# Nanobody substitutions against a DUF4224 domain-containing protein

The target is a DUF4224 domain-containing protein from Alcaligenaceae.

Target sequence: MSEFAEDDDLFAITGYRRATEQRKVLDEEGIPYKPRGTKTLVLKIHVRAWFEGAPIRRHAEPNMGAIT

Starting nanobody, numbered sequentially along the chain: QVQLQESGGGLVQAGGSLRLSCAASGGTDSINIMGWFRQAPGKEREFVAASNWRSGSTYYADSVRGRFTISRDNAKNTVYLEMNSLKPEDTAVYYCAAIYVLRGTITEPGLRTFWGQGTQVTVSS

Here is the predicted structure of the unmutated complex.
Amino acid sequence: MSEFAEDDDLFAITGYRRATEQRKVLDEEGIPYKPRGTKTLVLKIHVRAWFEGAPIRRHAEPNMGAIT
Amino acid sequence: QVQLQESGGGLVQAGGSLRLSCAASGGTDSINIMGWFRQAPGKEREFVAASNWRSGSTYYADSVRGRFTISRDNAKNTVYLEMNSLKPEDTAVYYCAAIYVLRGTITEPGLRTFWGQGTQVTVSS
């Protein structure tokens, strides 16, 4: 019974382990969260909604994957 | 750099099953998330499933939950999609995706998605 994203999921999405930095990225991505002390609570349903759009949006330009 | 190769697609009757594979090579050390997306003719690419390799967490689109299972073999850098109870509306090209956030020497992380070339799944009625 885990309605909330794991810490490793937050790391994979935001690139940060510190809550302050995570929240900056979550704000930029439009992912709802609740701060609870030093923890950032994100519902799994909102992580799924992020998967439905962000990977496609961020790779819409083909030049990002073609070189190097 | 990262290259993804899908396999396992094909033609199957409604109610049938298929298992897709996606092997990752080149630059795989930073991949934390791999997943599957699909694109039917005339439609936009849509999310199917994703797995976080560290946590084991899995996420599924509503349309496939309970029918599809994503899994992985870290030793082979391979992710799988077991598709059961297939329906004609599952017909699409299925793309593997490697998803991770890049950080440079500046503090501006960026999301990056690497896509495979796709494998066709056709479900006949």

All structures and binding effects here come from computation, not measurement.

## CDR2 and CDR3 contacts

Applied to the starting binder, I33M+Y59G+R103T+L111Y is predicted to be highly detrimental to binding. The candidate has no reliable pose. In the parent sequence, I33 touches target A12 and F51, R103 lies against target G15 and Y16, and L111 meets target W50, A54 and R58. Binder Y59 hydrogen-bonds to target D9 and rests on target K44, V47, R48 and F51. Losing that ring to glycine is a plausible cause, though no substitution is isolated.

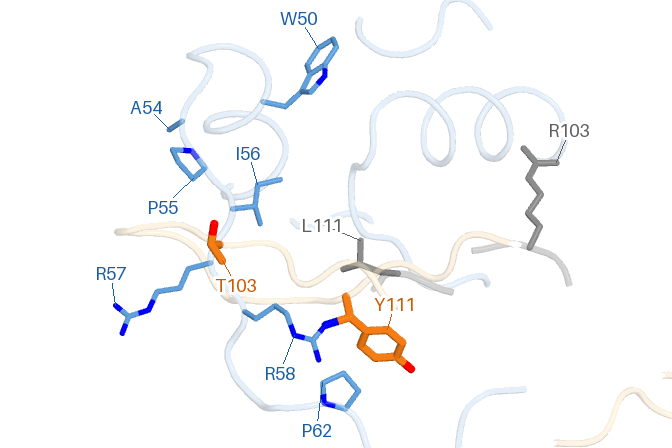
L111Y and R103T near target W50, A54 and R58, with old side chains gray, new ones orange and target residues blue. Each close-up shows one of several predicted models, with close polar atoms joined by dashes; a bond that most other predictions lack is treated as absent in the text.

What Y59W+G110R does to predicted binding is strengthen it. In CDR2, W59 keeps most of tyrosine's packing and trades the hydrogen bond to target D9 for one to the target K44 backbone. In CDR3, R110 reaches target V25 where glycine had no stable contact, although it also nears the like charge of target K24. Either substitution may supply the gain, and this candidate becomes the parent sequence.

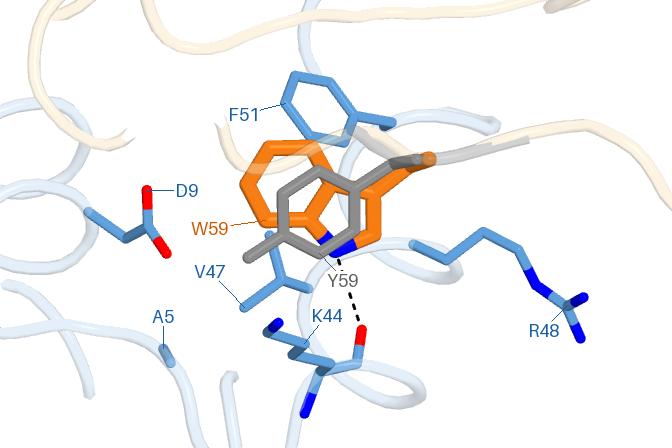
Y59W among target D9, K44, V47, R48 and F51.

Consider I99L+V101I+R103L+G104A, which tends to leave predicted binding alone. The pose shifts, and binder residue 99 moves from target F51 and P55 to W50. Binder I101 retains only target G15, while L103 and A104 make no lasting contact. This CDR3 stretch appears tolerant, and the parent sequence stays.

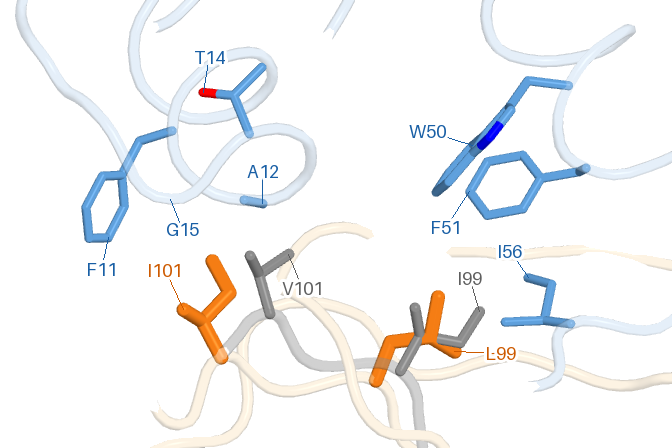
V101I and I99L near target T14, G15, W50 and F51.

With A50L+R110N, affinity for the target is expected to fall sharply. Binder L50 still touches target F51, but framework F47 loses that contact and W59 loses its backbone hydrogen bond. Binder N110 leaves target V25 and only grazes target T14 and Y16. The larger leucine may crowd its aromatic neighbours, although the two effects are not separated.

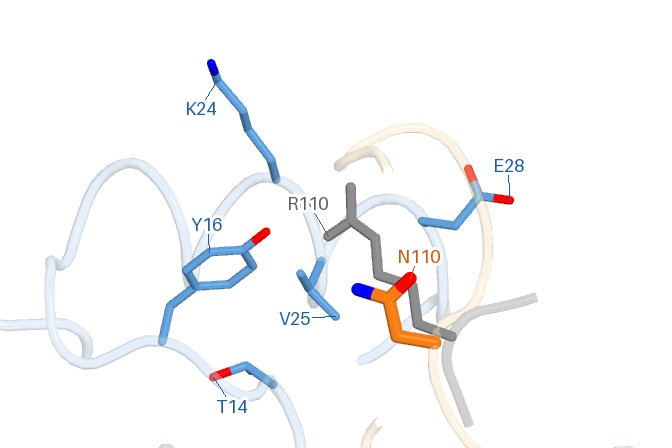
R110N with target T14, Y16, K24, V25 and E28.

## CDR1 and CDR2 around target D9, A12 and F51

Applied to the parent sequence, T28Y+I33G+W59Y+R110G is predicted to be very harmful to binding. No dependable pose emerges. The last two substitutions merely restore starting residues, which directs suspicion to the CDR1 pair. Binder T28 has no stable target contact, whereas I33 covers target A12 and F51, a nonpolar surface that glycine would leave bare.

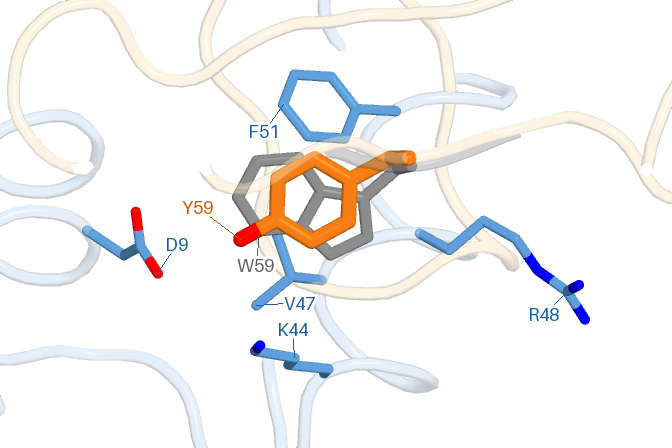
W59Y laid onto the parent pose, beside target D9, K44, V47, R48 and F51.

The predicted effect of N32D+I33T+N52V+S55T is to weaken binding greatly. The pose is again unresolved. In the parent sequence, N32 and I33 contact target A12, N52 hydrogen-bonds to the target D8 backbone and to D9, and S55 also bonds to target D9. Adding a negative charge near this acidic patch and shrinking binder residue 33 could both hurt, but the individual costs are unknown.

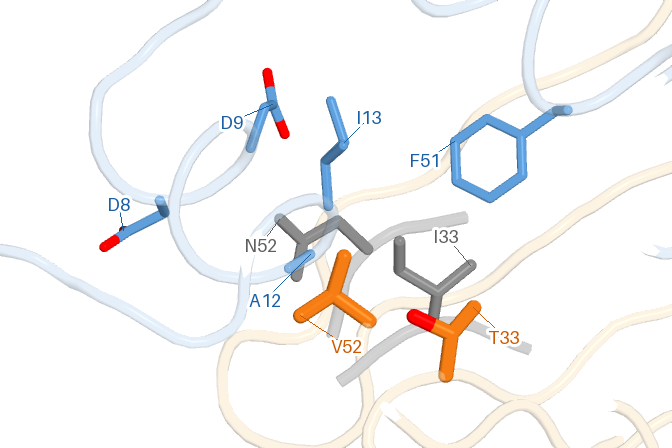
I33T and N52V near target D8, D9, A12 and F51.

Consider A50L+S57H, which tends to worsen predicted binding considerably. Binder H57 keeps serine's hydrogen bond to target D9 and adds contact with target E6, while L50 remains on target F51. However, the pose shifts: binder S55 loses its bond to target D9, and W59 loses both its backbone bond and its contact with target R48. Both candidates containing A50L fare poorly, suggesting little room at that position.

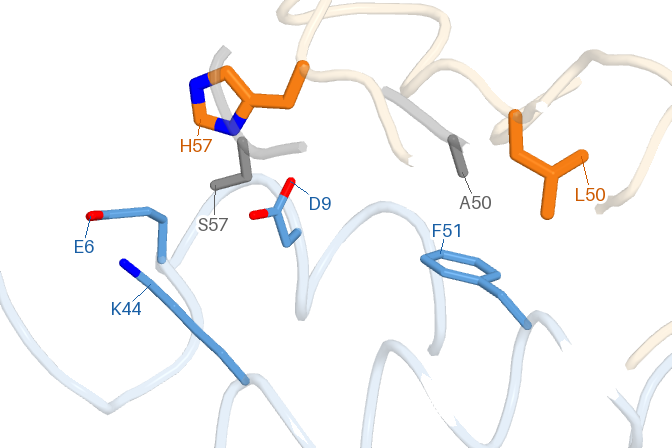
S57H and A50L with target E6, D9, K44 and F51.

## CDR2 and the CDR3 patch at target W50

With N52I+L111F, affinity will probably increase, according to the prediction. Binder I52 gives up asparagine's two hydrogen bonds and instead lies against target D9 and A12. Binder F111 keeps leucine's contacts with target W50 and R58 and extends to target E29, A54 and P55. Wider nonpolar packing plausibly outweighs the lost bonds, and both substitutions enter the parent sequence.

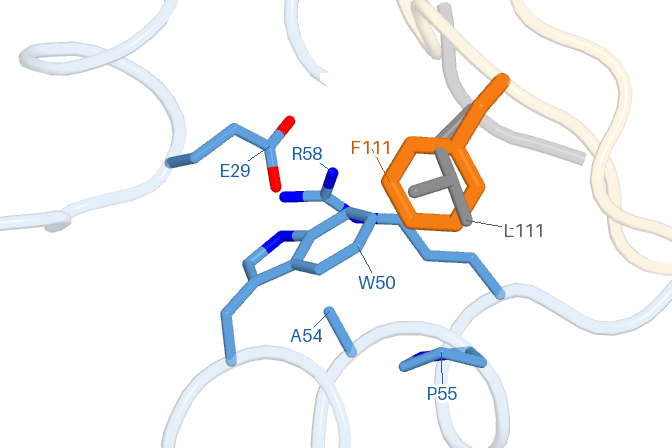
L111F among target E29, W50, A54, P55 and R58.

Applied to this new parent sequence, W59Y+R110N is predicted to be neutral for binding. Binder Y59 recovers the hydrogen bond to target D9 in place of the one to the target K44 backbone. Binder N110 loses arginine's contact with target V25 and the salt bridge it now makes with target E28. Unless opposing effects cancel, neither W59 nor R110 is essential here, but the parent sequence retains both.

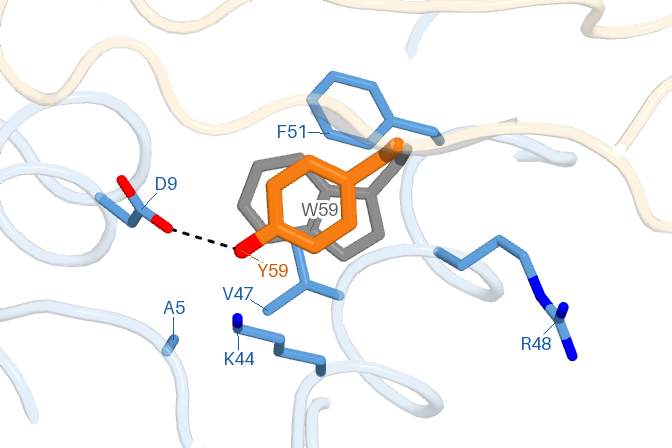
W59Y beside target D9, K44, V47, R48 and F51.

What I52R+T105S does to modelled binding is weaken it severely. No credible pose is found. Binder T105 only brushes target Y16, making I52R the likelier cause. Arginine might seem to complement target D9, but the space beside target D9 and A12, which accepts asparagine or isoleucine, may be too tight for it.

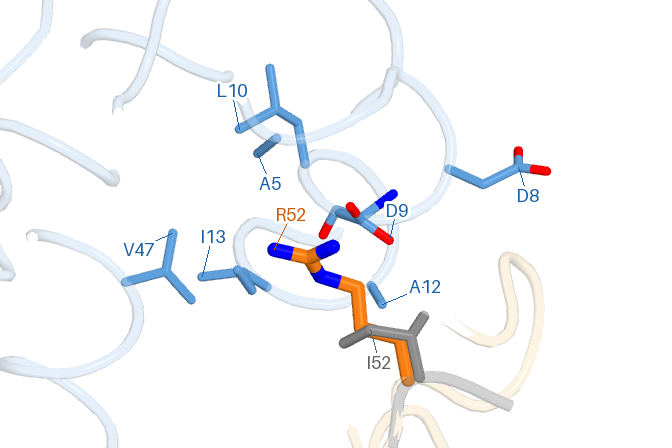
I52R laid onto the parent pose, near target D8, D9, A12 and I13.

Consider E108F+F114L, which tends to make little difference to predicted binding. Binder F108 gains a contact with target R58 where glutamate had none, while L114 leaves target I67 and just reaches target P62. These CDR3 contacts with the target's C-terminal stretch appear peripheral or offsetting, and neither substitution is kept.

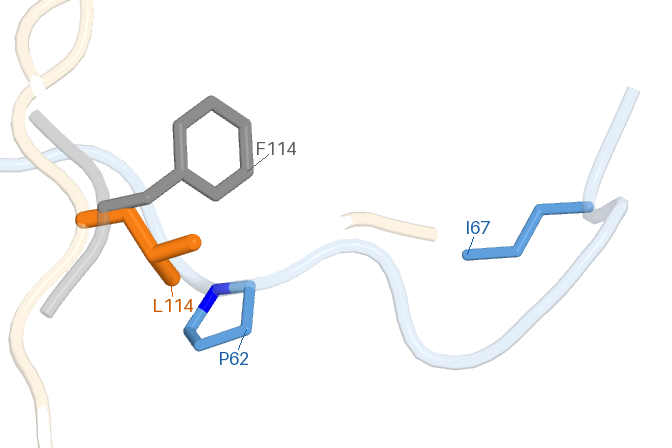
F114L near target P62 and I67.

In the event of S57K+F111E, predicted affinity drops steeply. The candidate yields no trustworthy pose. Lysine replaces the small binder hydroxyl that bonds to target D9. Glutamate replaces the binder ring lying on target W50, A54 and P55, putting a negative charge on a largely nonpolar patch next to target E29. Either mismatch could account for the loss.

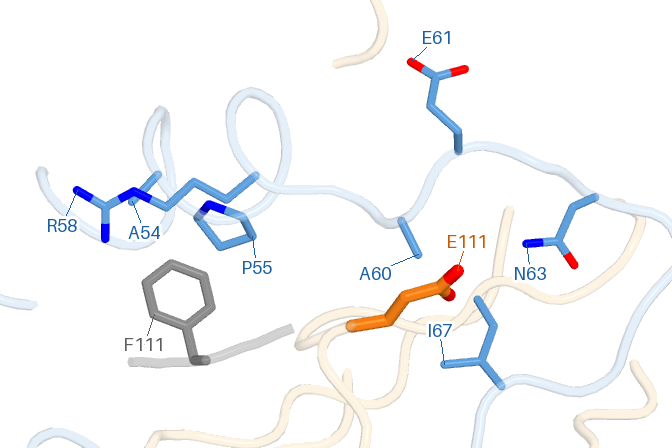
F111E laid onto the parent pose, with target A54, P55 and R58.

Applied to the parent sequence, W59F+G104D is predicted to have little effect on binding. Binder F59 keeps contact with target K44, V47 and F51 but makes no hydrogen bond and no longer touches target D9 or R48. Binder D104 loses glycine's marginal contact with target Y16. Aromatic packing at binder position 59 therefore seems more important than a particular hydrogen bond. The parent sequence is unchanged.

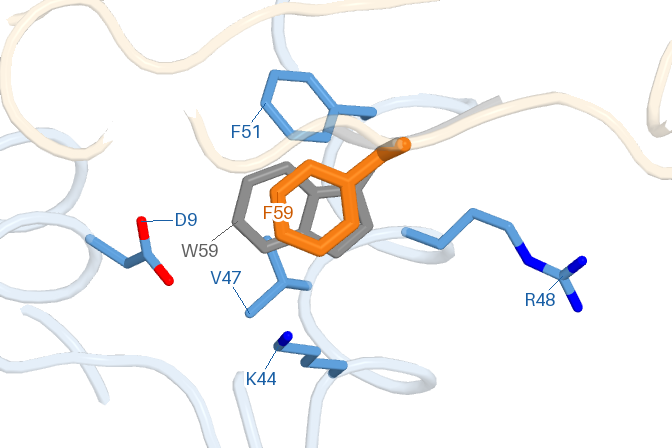
W59F with target D9, K44, V47, R48 and F51.

What S57T+F111L does to computed binding is leave it about as is. Binder T57 preserves the hydrogen bond to target D9 and adds packing against it. Binder L111 touches only target W50 and P55, yet that seems sufficient here. This cautions against crediting F111 alone for the earlier gain from N52I+L111F. The candidate is not carried forward.

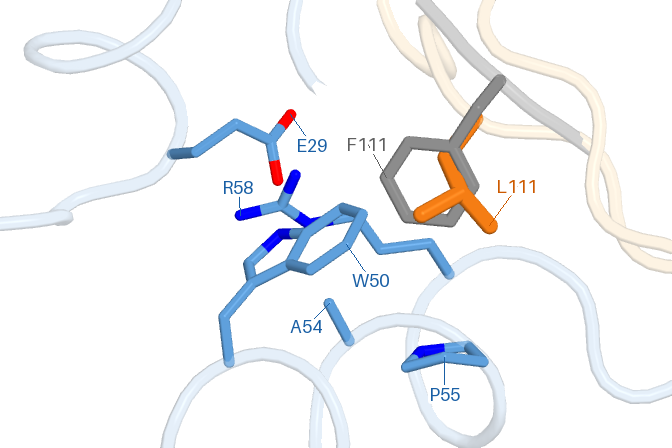
F111L among target E29, W50, A54, P55 and R58.

## Contacts around target W50 and F51 from all three CDRs

Consider I33G+W59Y+I99T+R110G, which tends to reduce predicted binding drastically. The pose cannot be placed with confidence. The substitutions remove binder I33 from target W50 and F51, make the binder residue on target P55 smaller and more polar, and eliminate the salt bridge to target E28. W59Y is tolerated elsewhere, whereas both candidates with I33G lose their pose, pointing to a need for bulk at binder position 33 without proving it.

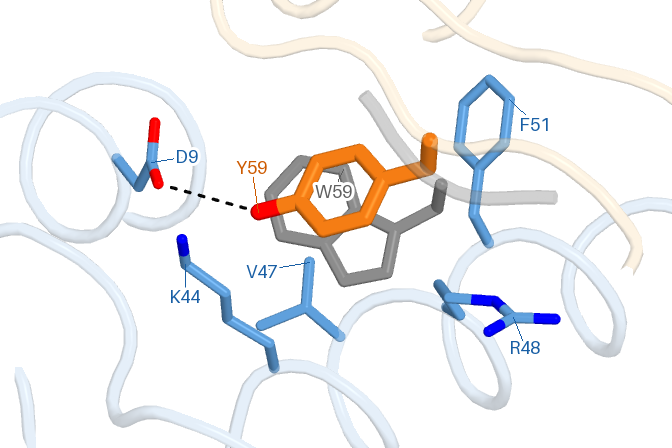
W59Y near target D9, K44, V47, R48 and F51.

With I33M+W59Y+I106G+F111Y, affinity for the target is expected to increase. Flexible binder M33 keeps target W50 and F51 and also reaches target A12 and I13. Binder Y59 bonds to target D9 instead of the K44 backbone. Binder Y111 gives up target A54, P55 and R58, stays on E29 and W50, and hydrogen-bonds to the target I13 backbone. Binder residue 106 has no stable contact before or after.

The gain cannot be assigned to one substitution, and all four are carried forward. M33 and Y111 also appear in the first candidate, so its loss more likely reflects Y59G, R103T or the different background.

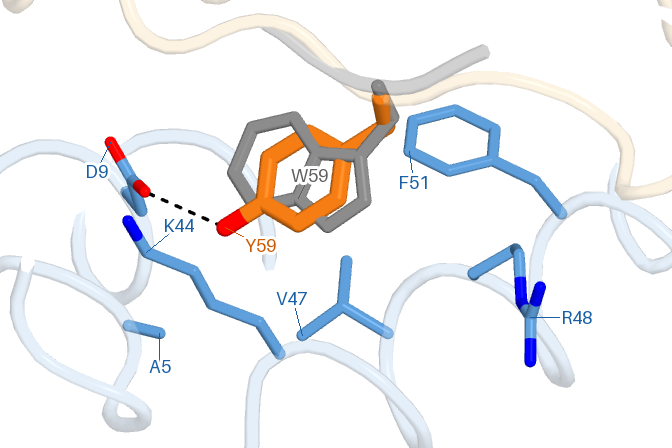
W59Y with target A5, D9, K44, V47, R48 and F51.

## The resulting interface

This last candidate is the best overall, with a confidently modelled interface and far stronger predicted binding than the starting nanobody. Its net changes are I33M+N52I+I106G+G110R+L111Y.

Final sequence: QVQLQESGGGLVQAGGSLRLSCAASGGTDSINMMGWFRQAPGKEREFVAASIWRSGSTYYADSVRGRFTISRDNAKNTVYLEMNSLKPEDTAVYYCAAIYVLRGTGTEPRYRTFWGQGTQVTVSS

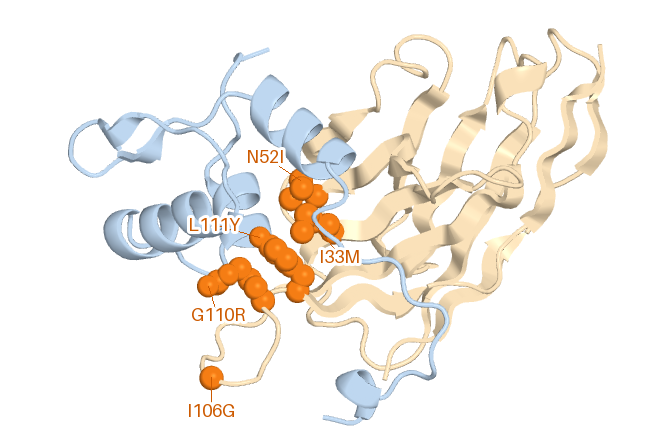
The final complex, with the target pale blue, the binder pale orange and side chains that differ from the start as orange spheres.

The predictions favor nonpolar coverage of target A12, I13, V47, W50 and F51. On the binder, this means methionine or isoleucine at 33, a small alanine at 50 and an aromatic ring at 59, where tyrosine, tryptophan and phenylalanine all serve. Position 111 accepts leucine, phenylalanine or tyrosine against target W50, with tyrosine adding a backbone hydrogen bond.

Around target D9, the predictions favor isoleucine at binder position 52 and small hydroxyl side chains at 55 and 57. At the edges, binder D62 pairs with target R48 and binder R110 with target E28, although the latter salt bridge appears optional.

The substitutions to avoid, inferred from candidates with several changes, are glycine at binder position 33 or 59, leucine at 50, long positive side chains at 52 or 57, and a negative charge at 111.